The nanobody covered a largely hydrophobic patch on the tail terminator of Corynebacterium lizhenjunii, where several strands meet their adjoining loops and part of a helix. All structures and binding outcomes described here were computed, and none was measured experimentally. Residues are numbered sequentially along each chain, without an antibody numbering scheme.

Target sequence: MITAIEIVQAGLDGLVHVPVTHHVPRVRPERFVRVDQGPPREITPVADQALVIIQVYAPDDAAGEEWAIETSGLIHGALAHRWFEMGERVFGWEVSQGPHPFPDPDVPDCVRWQLSGTLLFSPTSAG

Starting nanobody: QVQLQESGGGLVQAGGSLRLSCAASGRTSSIQVSGWFRQAPGKEREFVAAIIYIQDKTYDADSVKGRFAISRDNAKNTVYLQMNSLKPEDTAVYYCAASSNPFELFRQSPSAYWGQGTQVTVSS

Predicted starting complex, target first:
Amino acid sequence: MITAIEIVQAGLDGLVHVPVTHHVPRVRPERFVRVDQGPPREITPVADQALVIIQVYAPDDAAGEEWAIETSGLIHGALAHRWFEMGERVFGWEVSQGPHPFPDPDVPDCVRWQLSGTLLFSPTSAG
Amino acid sequence: QVQLQESGGGLVQAGGSLRLSCAASGRTSSIQVSGWFRQAPGKEREFVAAIIYIQDKTYDADSVKGRFAISRDNAKNTVYLQMNSLKPEDTAVYYCAASSNPFELFRQSPSAYWGQGTQVTVSS
């Protein structure tokens, strides 16, 4: 069984050139993408859905914020319009919130941009 | 603005075959996913098979895997369900559905386009 986080990490791996993690790393890169999810719900025997939250971290300066805006927009566009390129297990993406600034109080020296949506996916092998 | 019409149902003996058709008319160019669902008496409607157009990938419920196959003829705006090795437990009304939104299809949303259903009865 594969998680929504793992599916989105794999789909983003060729799209962004920074680490894509599911937690804030202990040794934090200057720039990285975090993927988190809500509880999955079985829709059919072959399809689950789950809320996915994607957070883009960069240094708190003008270049970092410009990069975070651009990168979160790139991810948003790929999911909203080209979800079918994210992998064979991805059946759809339903936007919840588009890219927006969402500071992390635990990481005050970074800007963070967030986006979210519901992933429709196969948690098992494609049939 | 899309209408779906199922055909091909009927009475068949166990072990037999049927092919269901779902012809789409109207503004069909926006359809991105189609599927088949079935409802037996006293049961909830259940997923049978789906095809996601842009991936050209099909997905089947475990109960029908290896026996049923969904396919599409894009030129005819028609989706088929080939049903082989039919069993009495396959007896149900079969509905086709289509949507521009895979979520609508898999959630069985009333906002998807639905046919009126075709009866399949498998005698033992």

In the starting model, the binder's CDR2 lay against target Phe84, Glu88, Val90 and Phe91. CDR3 covered Trp83 and the neighbouring strands, and framework Phe47 rested on target Thr44, Pro45 and Val46. Each variant was made from, and compared with, the best design up to that point, called the reference. All changes were in the binder.

I52R/F103I/R107N ranked far worse than the starting design. In the reference, Ile52 touched target Phe91, Phe103 lay across Gly92, Trp93, Glu94, Thr118 and Leu120, and Arg107 formed a hydrogen bond to Gln49 and a salt bridge to Glu94. The variant could not be placed reliably. A charge beside Phe91, the missing ring and the missing salt bridge could each have contributed.

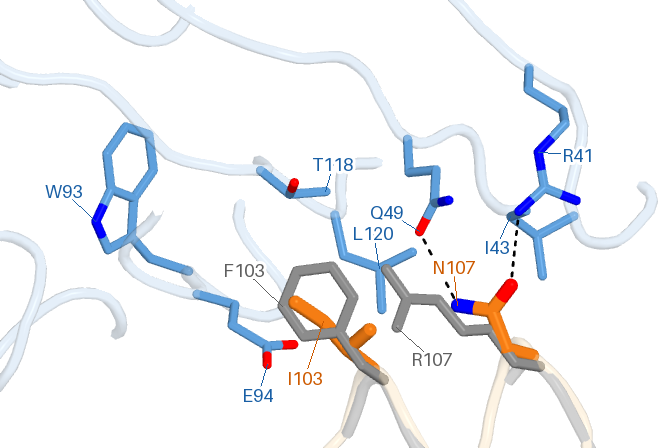
F103I and R107N near target Gln49, Trp93, Glu94 and Leu120, with old side chains in gray, new ones in orange and target residues in blue. Each close-up shows one of several predicted models, with close polar atoms joined by dashes; the text goes by what most predictions agree on, which may be fewer bonds.

D56G/P102T was more likely to bind, by the model, and became the reference. In CDR3, Thr102 kept the contacts that proline had made with target Trp83 and Phe91 and added a hydrogen bond to the Phe91 backbone. Unlike proline, threonine can donate such a bond, which plausibly explained the gain. Position 56 in CDR2 had no stable target contact as either residue, although an indirect effect of glycine remained possible.

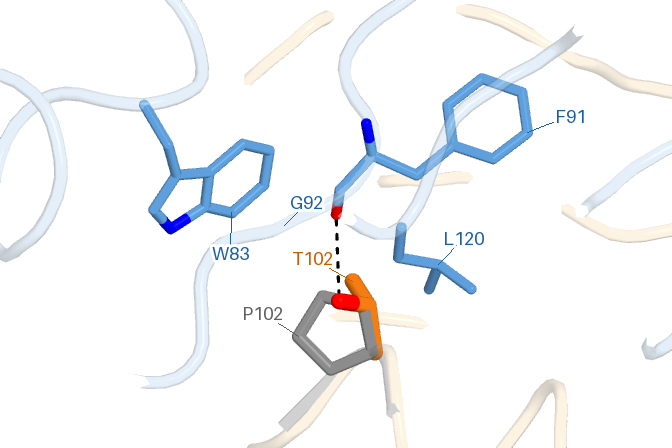
P102T beside target Trp83, Phe91, Gly92 and Leu120.

The predicted effect of Y59F/F106S was strongly negative. Tyr59 in CDR2 had leaned on target Phe91, while Phe106 in CDR3 had sat among Ala47, Phe91 and Leu120. No dependable complex emerged. Tyr59 lost only its hydroxyl, so the likelier cause was a small, polar serine leaving the hydrophobic site of Phe106 unfilled.

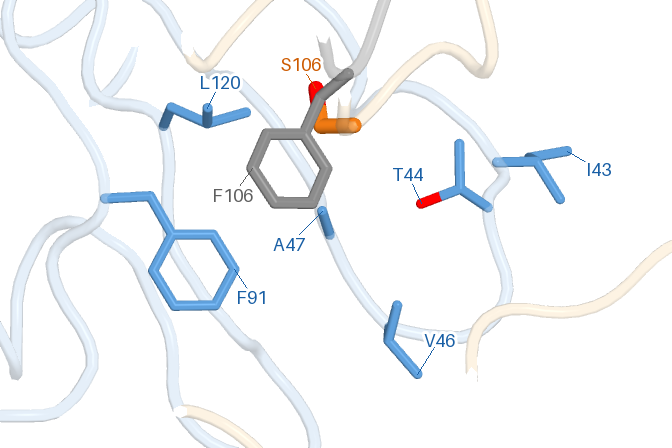
F106S with target Thr44, Ala47, Phe91 and Leu120.

I54L/T102I also ranked far worse, and its position on the target was uncertain. Ile54 in CDR2 had touched Phe84 of the target helix, and leucine offered the same volume in a different shape. Isoleucine at 102 kept the branching of threonine but added bulk and lacked a hydroxyl, which may have cost the bond to the Phe91 backbone.

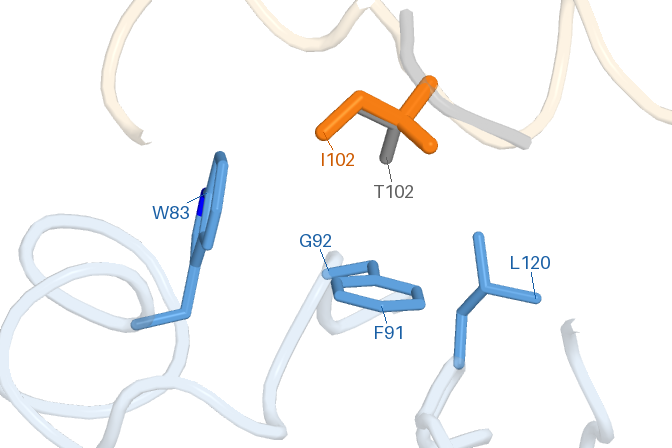
T102I next to target Trp83, Phe91 and Gly92.

With I54V/F106T, the model found binding much less likely and settled on no clear arrangement. Both changes shortened side chains that had met hydrophobic target residues, Phe84 for Ile54 and Ala47, Phe91 and Leu120 for Phe106. Poorer filling of either site could have been responsible.

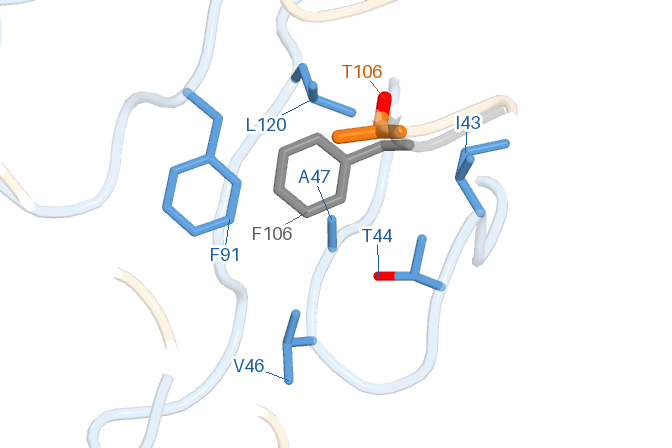
F106T among target Val46, Ala47, Phe91 and Leu120.

F103Y/F106I had a large negative predicted effect. It altered both CDR3 phenylalanines, which shared target Leu120, and yielded no trustworthy complex. Tyrosine added a hydroxyl to the ring lying over Gly92 to Glu94, while isoleucine was nonpolar but smaller and not flat. General hydrophobic character appeared insufficient for this pair.

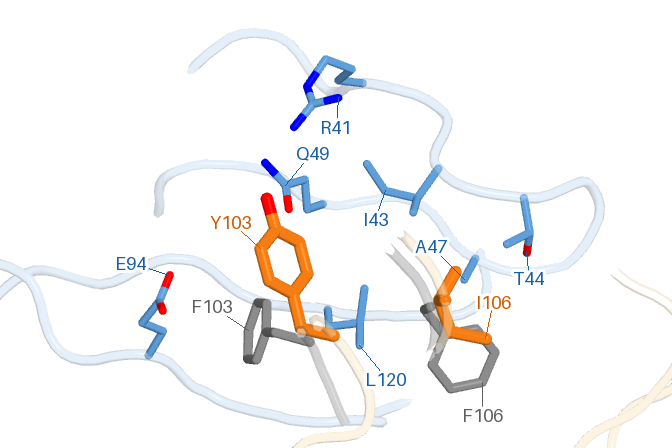
F103Y and F106I, laid onto the earlier design's pose, near target Ala47, Gln49, Glu94 and Leu120.

T102N/F103Y/R107N ranked far below the reference. These CDR3 residues had held the target's Phe91 to Glu94 strand through a backbone hydrogen bond, ring contact and a salt bridge. Asparagine could still donate hydrogen bonds, but it lacked the methyl group of threonine and the reach and charge of arginine. The binding mode was unresolved, so the effects could not be separated.

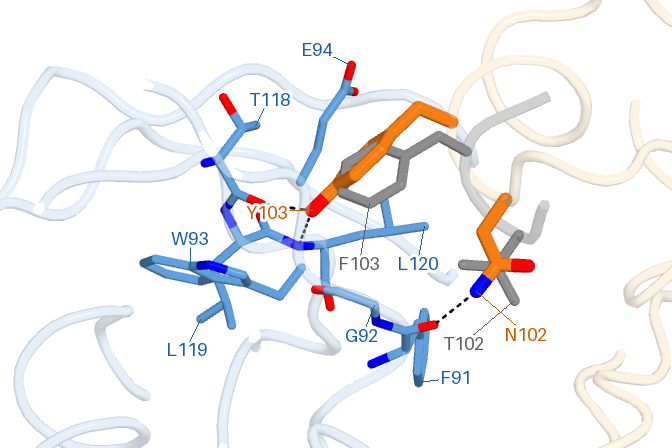
F103Y and T102N along target Phe91, Gly92, Trp93 and Glu94.

Y59R/T102S/F103S was much less likely to bind, by the model, which could not position it with confidence. Arginine put a charge where Tyr59 had met target Phe91, and serine at 102 kept a hydroxyl but lost a methyl group. Serine at 103 removed the whole ring that had spanned the target strands, probably the most disruptive of these changes.

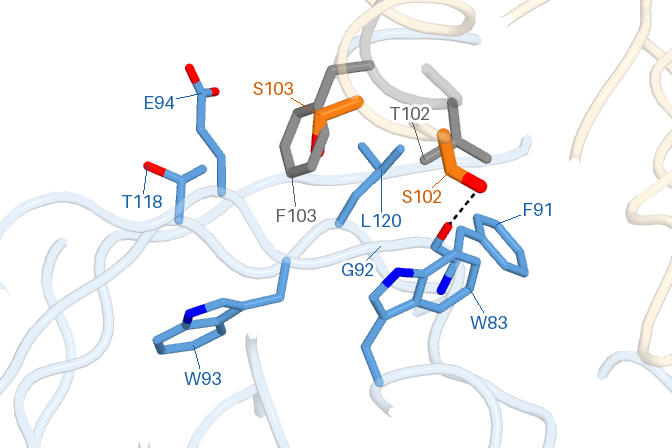
F103S and T102S with target Trp83, Phe91, Trp93 and Leu120.

For Y59W/T102E, the predicted effect was again strongly negative. Both original residues had contacted target Phe91, and no reliable structure showed where their replacements lay. Tryptophan may have been too large, and glutamate brought a negative charge to a position flanked by the aromatic Trp83 and Phe91.

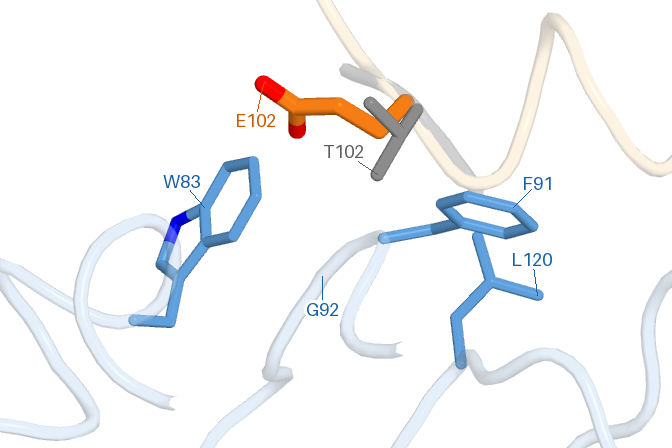
T102E beside target Trp83, Phe91 and Gly92.

I52Y/F106Y ranked far worse. Ile52 and Phe106 had both rested against target Phe91, and the variant, with both enlarged, had no well-defined placement. The ring at 52 may have crowded that surface, or the hydroxyl at 106 may have lacked a partner near Ala47 and Leu120.

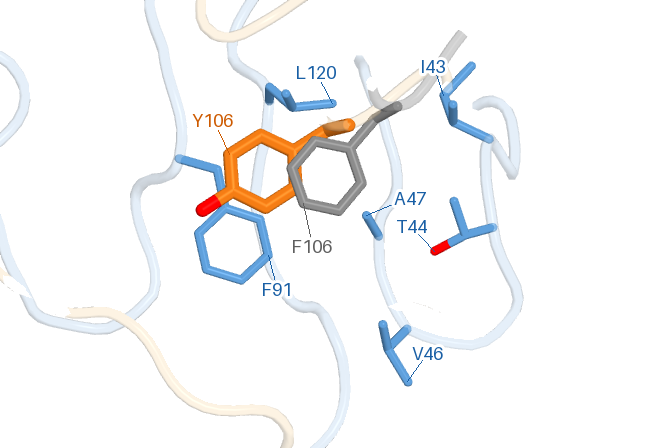
F106Y near target Ala47, Phe91 and Leu120.

K57R/T102P was less likely to bind, by the model. In CDR2, Arg57 preserved the lysine's contact and salt bridge with target Glu88. The restored Pro102 still touched Trp83 and Phe91, but the hydrogen bond to the Phe91 backbone was gone. Because Gly56 was retained, this supported a role for Thr102 in the earlier gain, although a cost from arginine was not excluded.

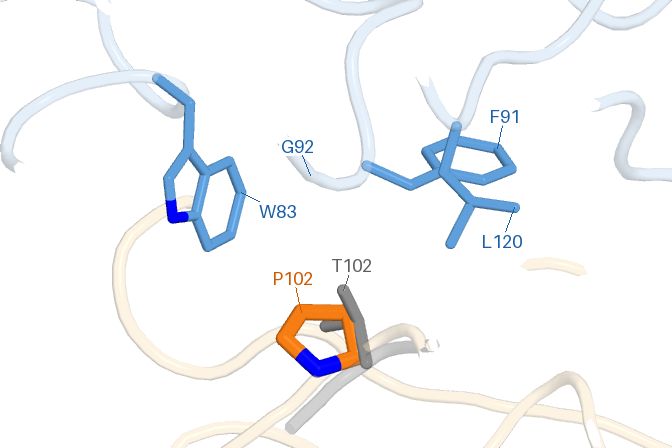
T102P with target Trp83, Phe91 and Leu120.

Although chemically conservative, I52V/R107K ranked far worse. Val52 touched target Trp83 instead of Phe91. Lys107 kept the hydrogen bond to Gln49 and met Ile43, but formed no salt bridge with Glu94. Elsewhere, binder Lys57 lost its salt bridge to Glu88 and Phe47 lost contact with Thr44. The interface appeared to have shifted, suggesting that keeping the charge at 107 and the hydrophobicity at 52 was not enough.

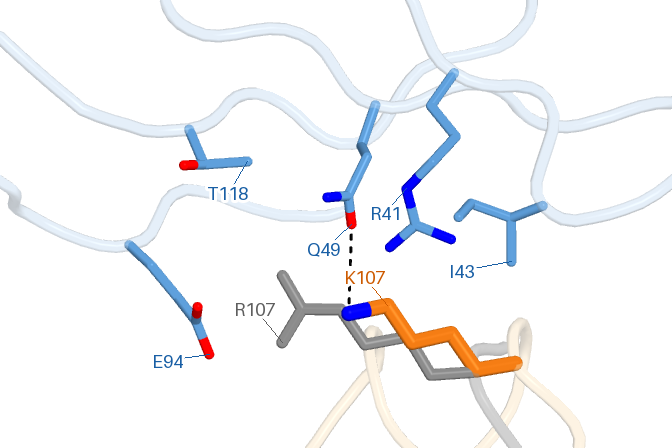
R107K near target Ile43, Gln49 and Glu94.

The predicted effect of I54V/F106L was large and negative, and the complex was poorly determined. Valine offered less surface to target Phe84. Leucine was a closer substitute for Phe106 than the threonine previously paired with I54V, yet it did not rescue that combination. Either the site at Ala47, Phe91 and Leu120 favored a ring, or shortening Ile54 was itself costly.

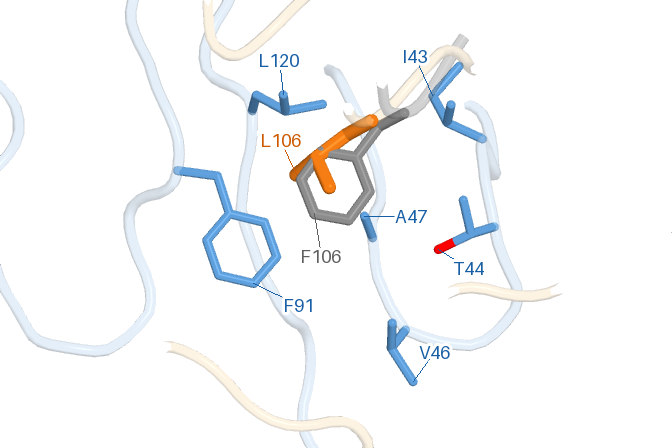
F106L among target Thr44, Ala47, Phe91 and Leu120.

I52P/K57R/F103L was much less likely to bind, by the model, and produced no credible placement. Arg57 had already proved able to pair with target Glu88, which pointed toward the other changes. Proline may have distorted CDR2 where Ile52 met Phe91, and leucine may have covered the strands less fully than the flat ring of Phe103.

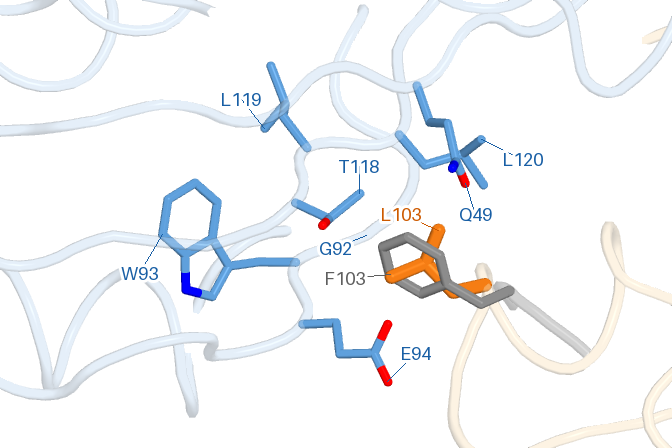
F103L over target Gly92, Trp93, Glu94, Thr118 and Leu120.

T58A/Y59V ranked far better and became the new reference. Val59 kept the contact with target Phe91 and also reached Val46, a suitable neighbour for a compact nonpolar side chain. Position 58 had no stable target contact before or after. Binder Lys57 gave up its salt bridge with Glu88 and lay against Phe91, while Phe103 gained contact with Leu119. Closer hydrophobic fit may have helped, but the contacts did not fully explain so large a gain or assign it to one change.

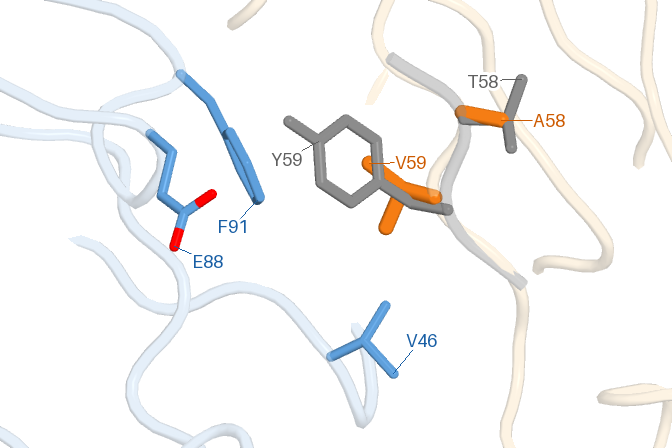
Y59V and T58A with target Val46, Glu88 and Phe91.

Against this reference, I52V/F106Q had a strongly negative predicted effect. Ile52 had touched target Phe91, and Phe106 had touched Ala47 and Leu120. The model could not place the variant reliably. Valine at 52 had earlier allowed a defined complex, so the polar glutamine in a hydrophobic site was the more probable reason for that uncertainty.

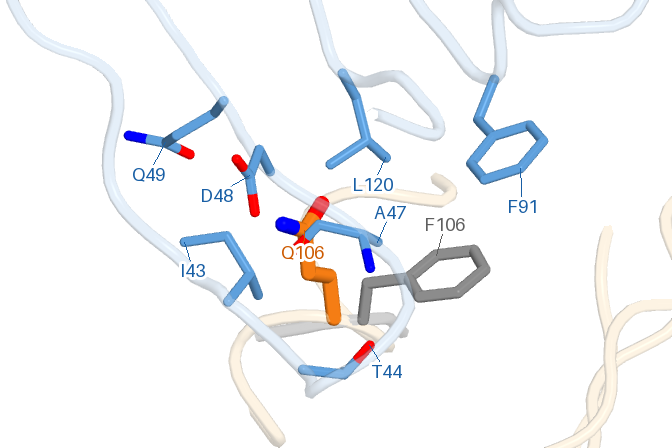
F106Q, laid onto the earlier design's pose, near target Ala47, Gln49, Phe91 and Leu120.

Q32E/Q55Y/V59Y was more likely to bind, by the model, and was carried forward. Gln55 in CDR2 had touched target Phe84 and hydrogen-bonded to the Val90 backbone. Tyr55 lay against Phe84, Gly87, Glu88 and Val90 and bonded to the backbones of Phe84, Gly87 and Val90, so its ring and hydroxyl appeared well suited to this helix end and loop. The restored Tyr59 kept Val46 and Phe91 and bonded to the Glu88 backbone. Position 32 in CDR1 made no lasting target contact as either residue.

In the same variant, binder Lys57 returned from Phe91 to its salt bridge with Glu88, and framework Phe47 and Ala61 gained contact with Pro45. Phe103 no longer reached Leu119, and Arg107 was no longer close to the like-charged target Arg41. Tyr55 was a plausible main contributor, but it was not tested alone.

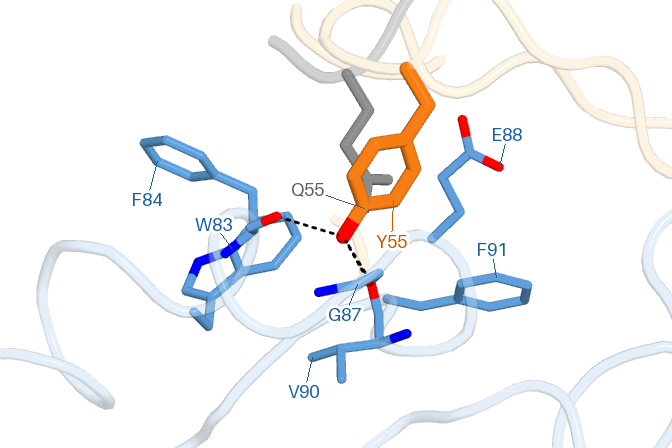
Q55Y against target Phe84, Gly87, Glu88 and Val90.

I54L/Y55F/F106I ranked far worse, with no dependable structure for the complex. Leucine reshaped the contact with target Phe84, and phenylalanine at 55 removed the hydroxyl available for bonding to the target backbone. Isoleucine replaced the ring that had sat among Thr44, Ala47, Phe91 and Leu120. Any of these could have contributed.

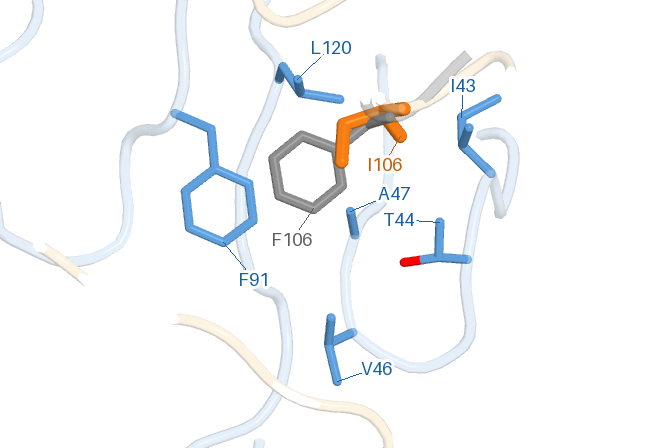
F106I with target Thr44, Ala47, Phe91 and Leu120.

The best design overall was the Q32E/Q55Y/V59Y variant, which differed from the start by Q32E/Q55Y/D56G/T58A/P102T, with Tyr59 back in place. It ranked far better than the starting nanobody, and its interface was predicted with confidence.

Final nanobody: QVQLQESGGGLVQAGGSLRLSCAASGRTSSIEVSGWFRQAPGKEREFVAAIIYIYGKAYDADSVKGRFAISRDNAKNTVYLQMNSLKPEDTAVYYCAASSNTFELFRQSPSAYWGQGTQVTVSS

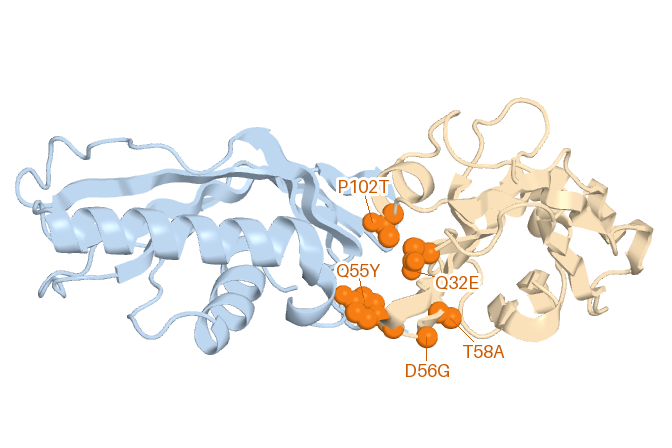
The whole final complex, with the target in pale blue, the binder in pale orange and side chains that differ from the start as orange spheres.

For this target, the predictions favored a hydrophobic centre built around its Phe91 and Leu120. Binder Phe103 lay flat across the strands, Phe106 filled the site beside Ala47, Ile52 met Phe91, Ile54 met Phe84, and framework Phe47 covered Thr44 to Val46. Every variant that altered position 52, 54, 103 or 106 ranked far worse, even with similar side chains, although none of these changes was made alone.

Around that centre, the predictions favored hydrogen bonds to the target backbone, from Thr102 at Phe91 and from Tyr55 along Phe84 to Val90. They also favored keeping Arg107 opposite Gln49 and Glu94. Position 59 accepted tyrosine or valine against Val46 and Phe91, and the salt bridge from Lys57 to Glu88 was present in the best design but appeared dispensable. By the model, the changes to avoid were shrinking either CDR3 phenylalanine or making it more polar, reshaping the CDR2 isoleucines, placing a charged residue at 52, 59 or 102, and replacing Arg107.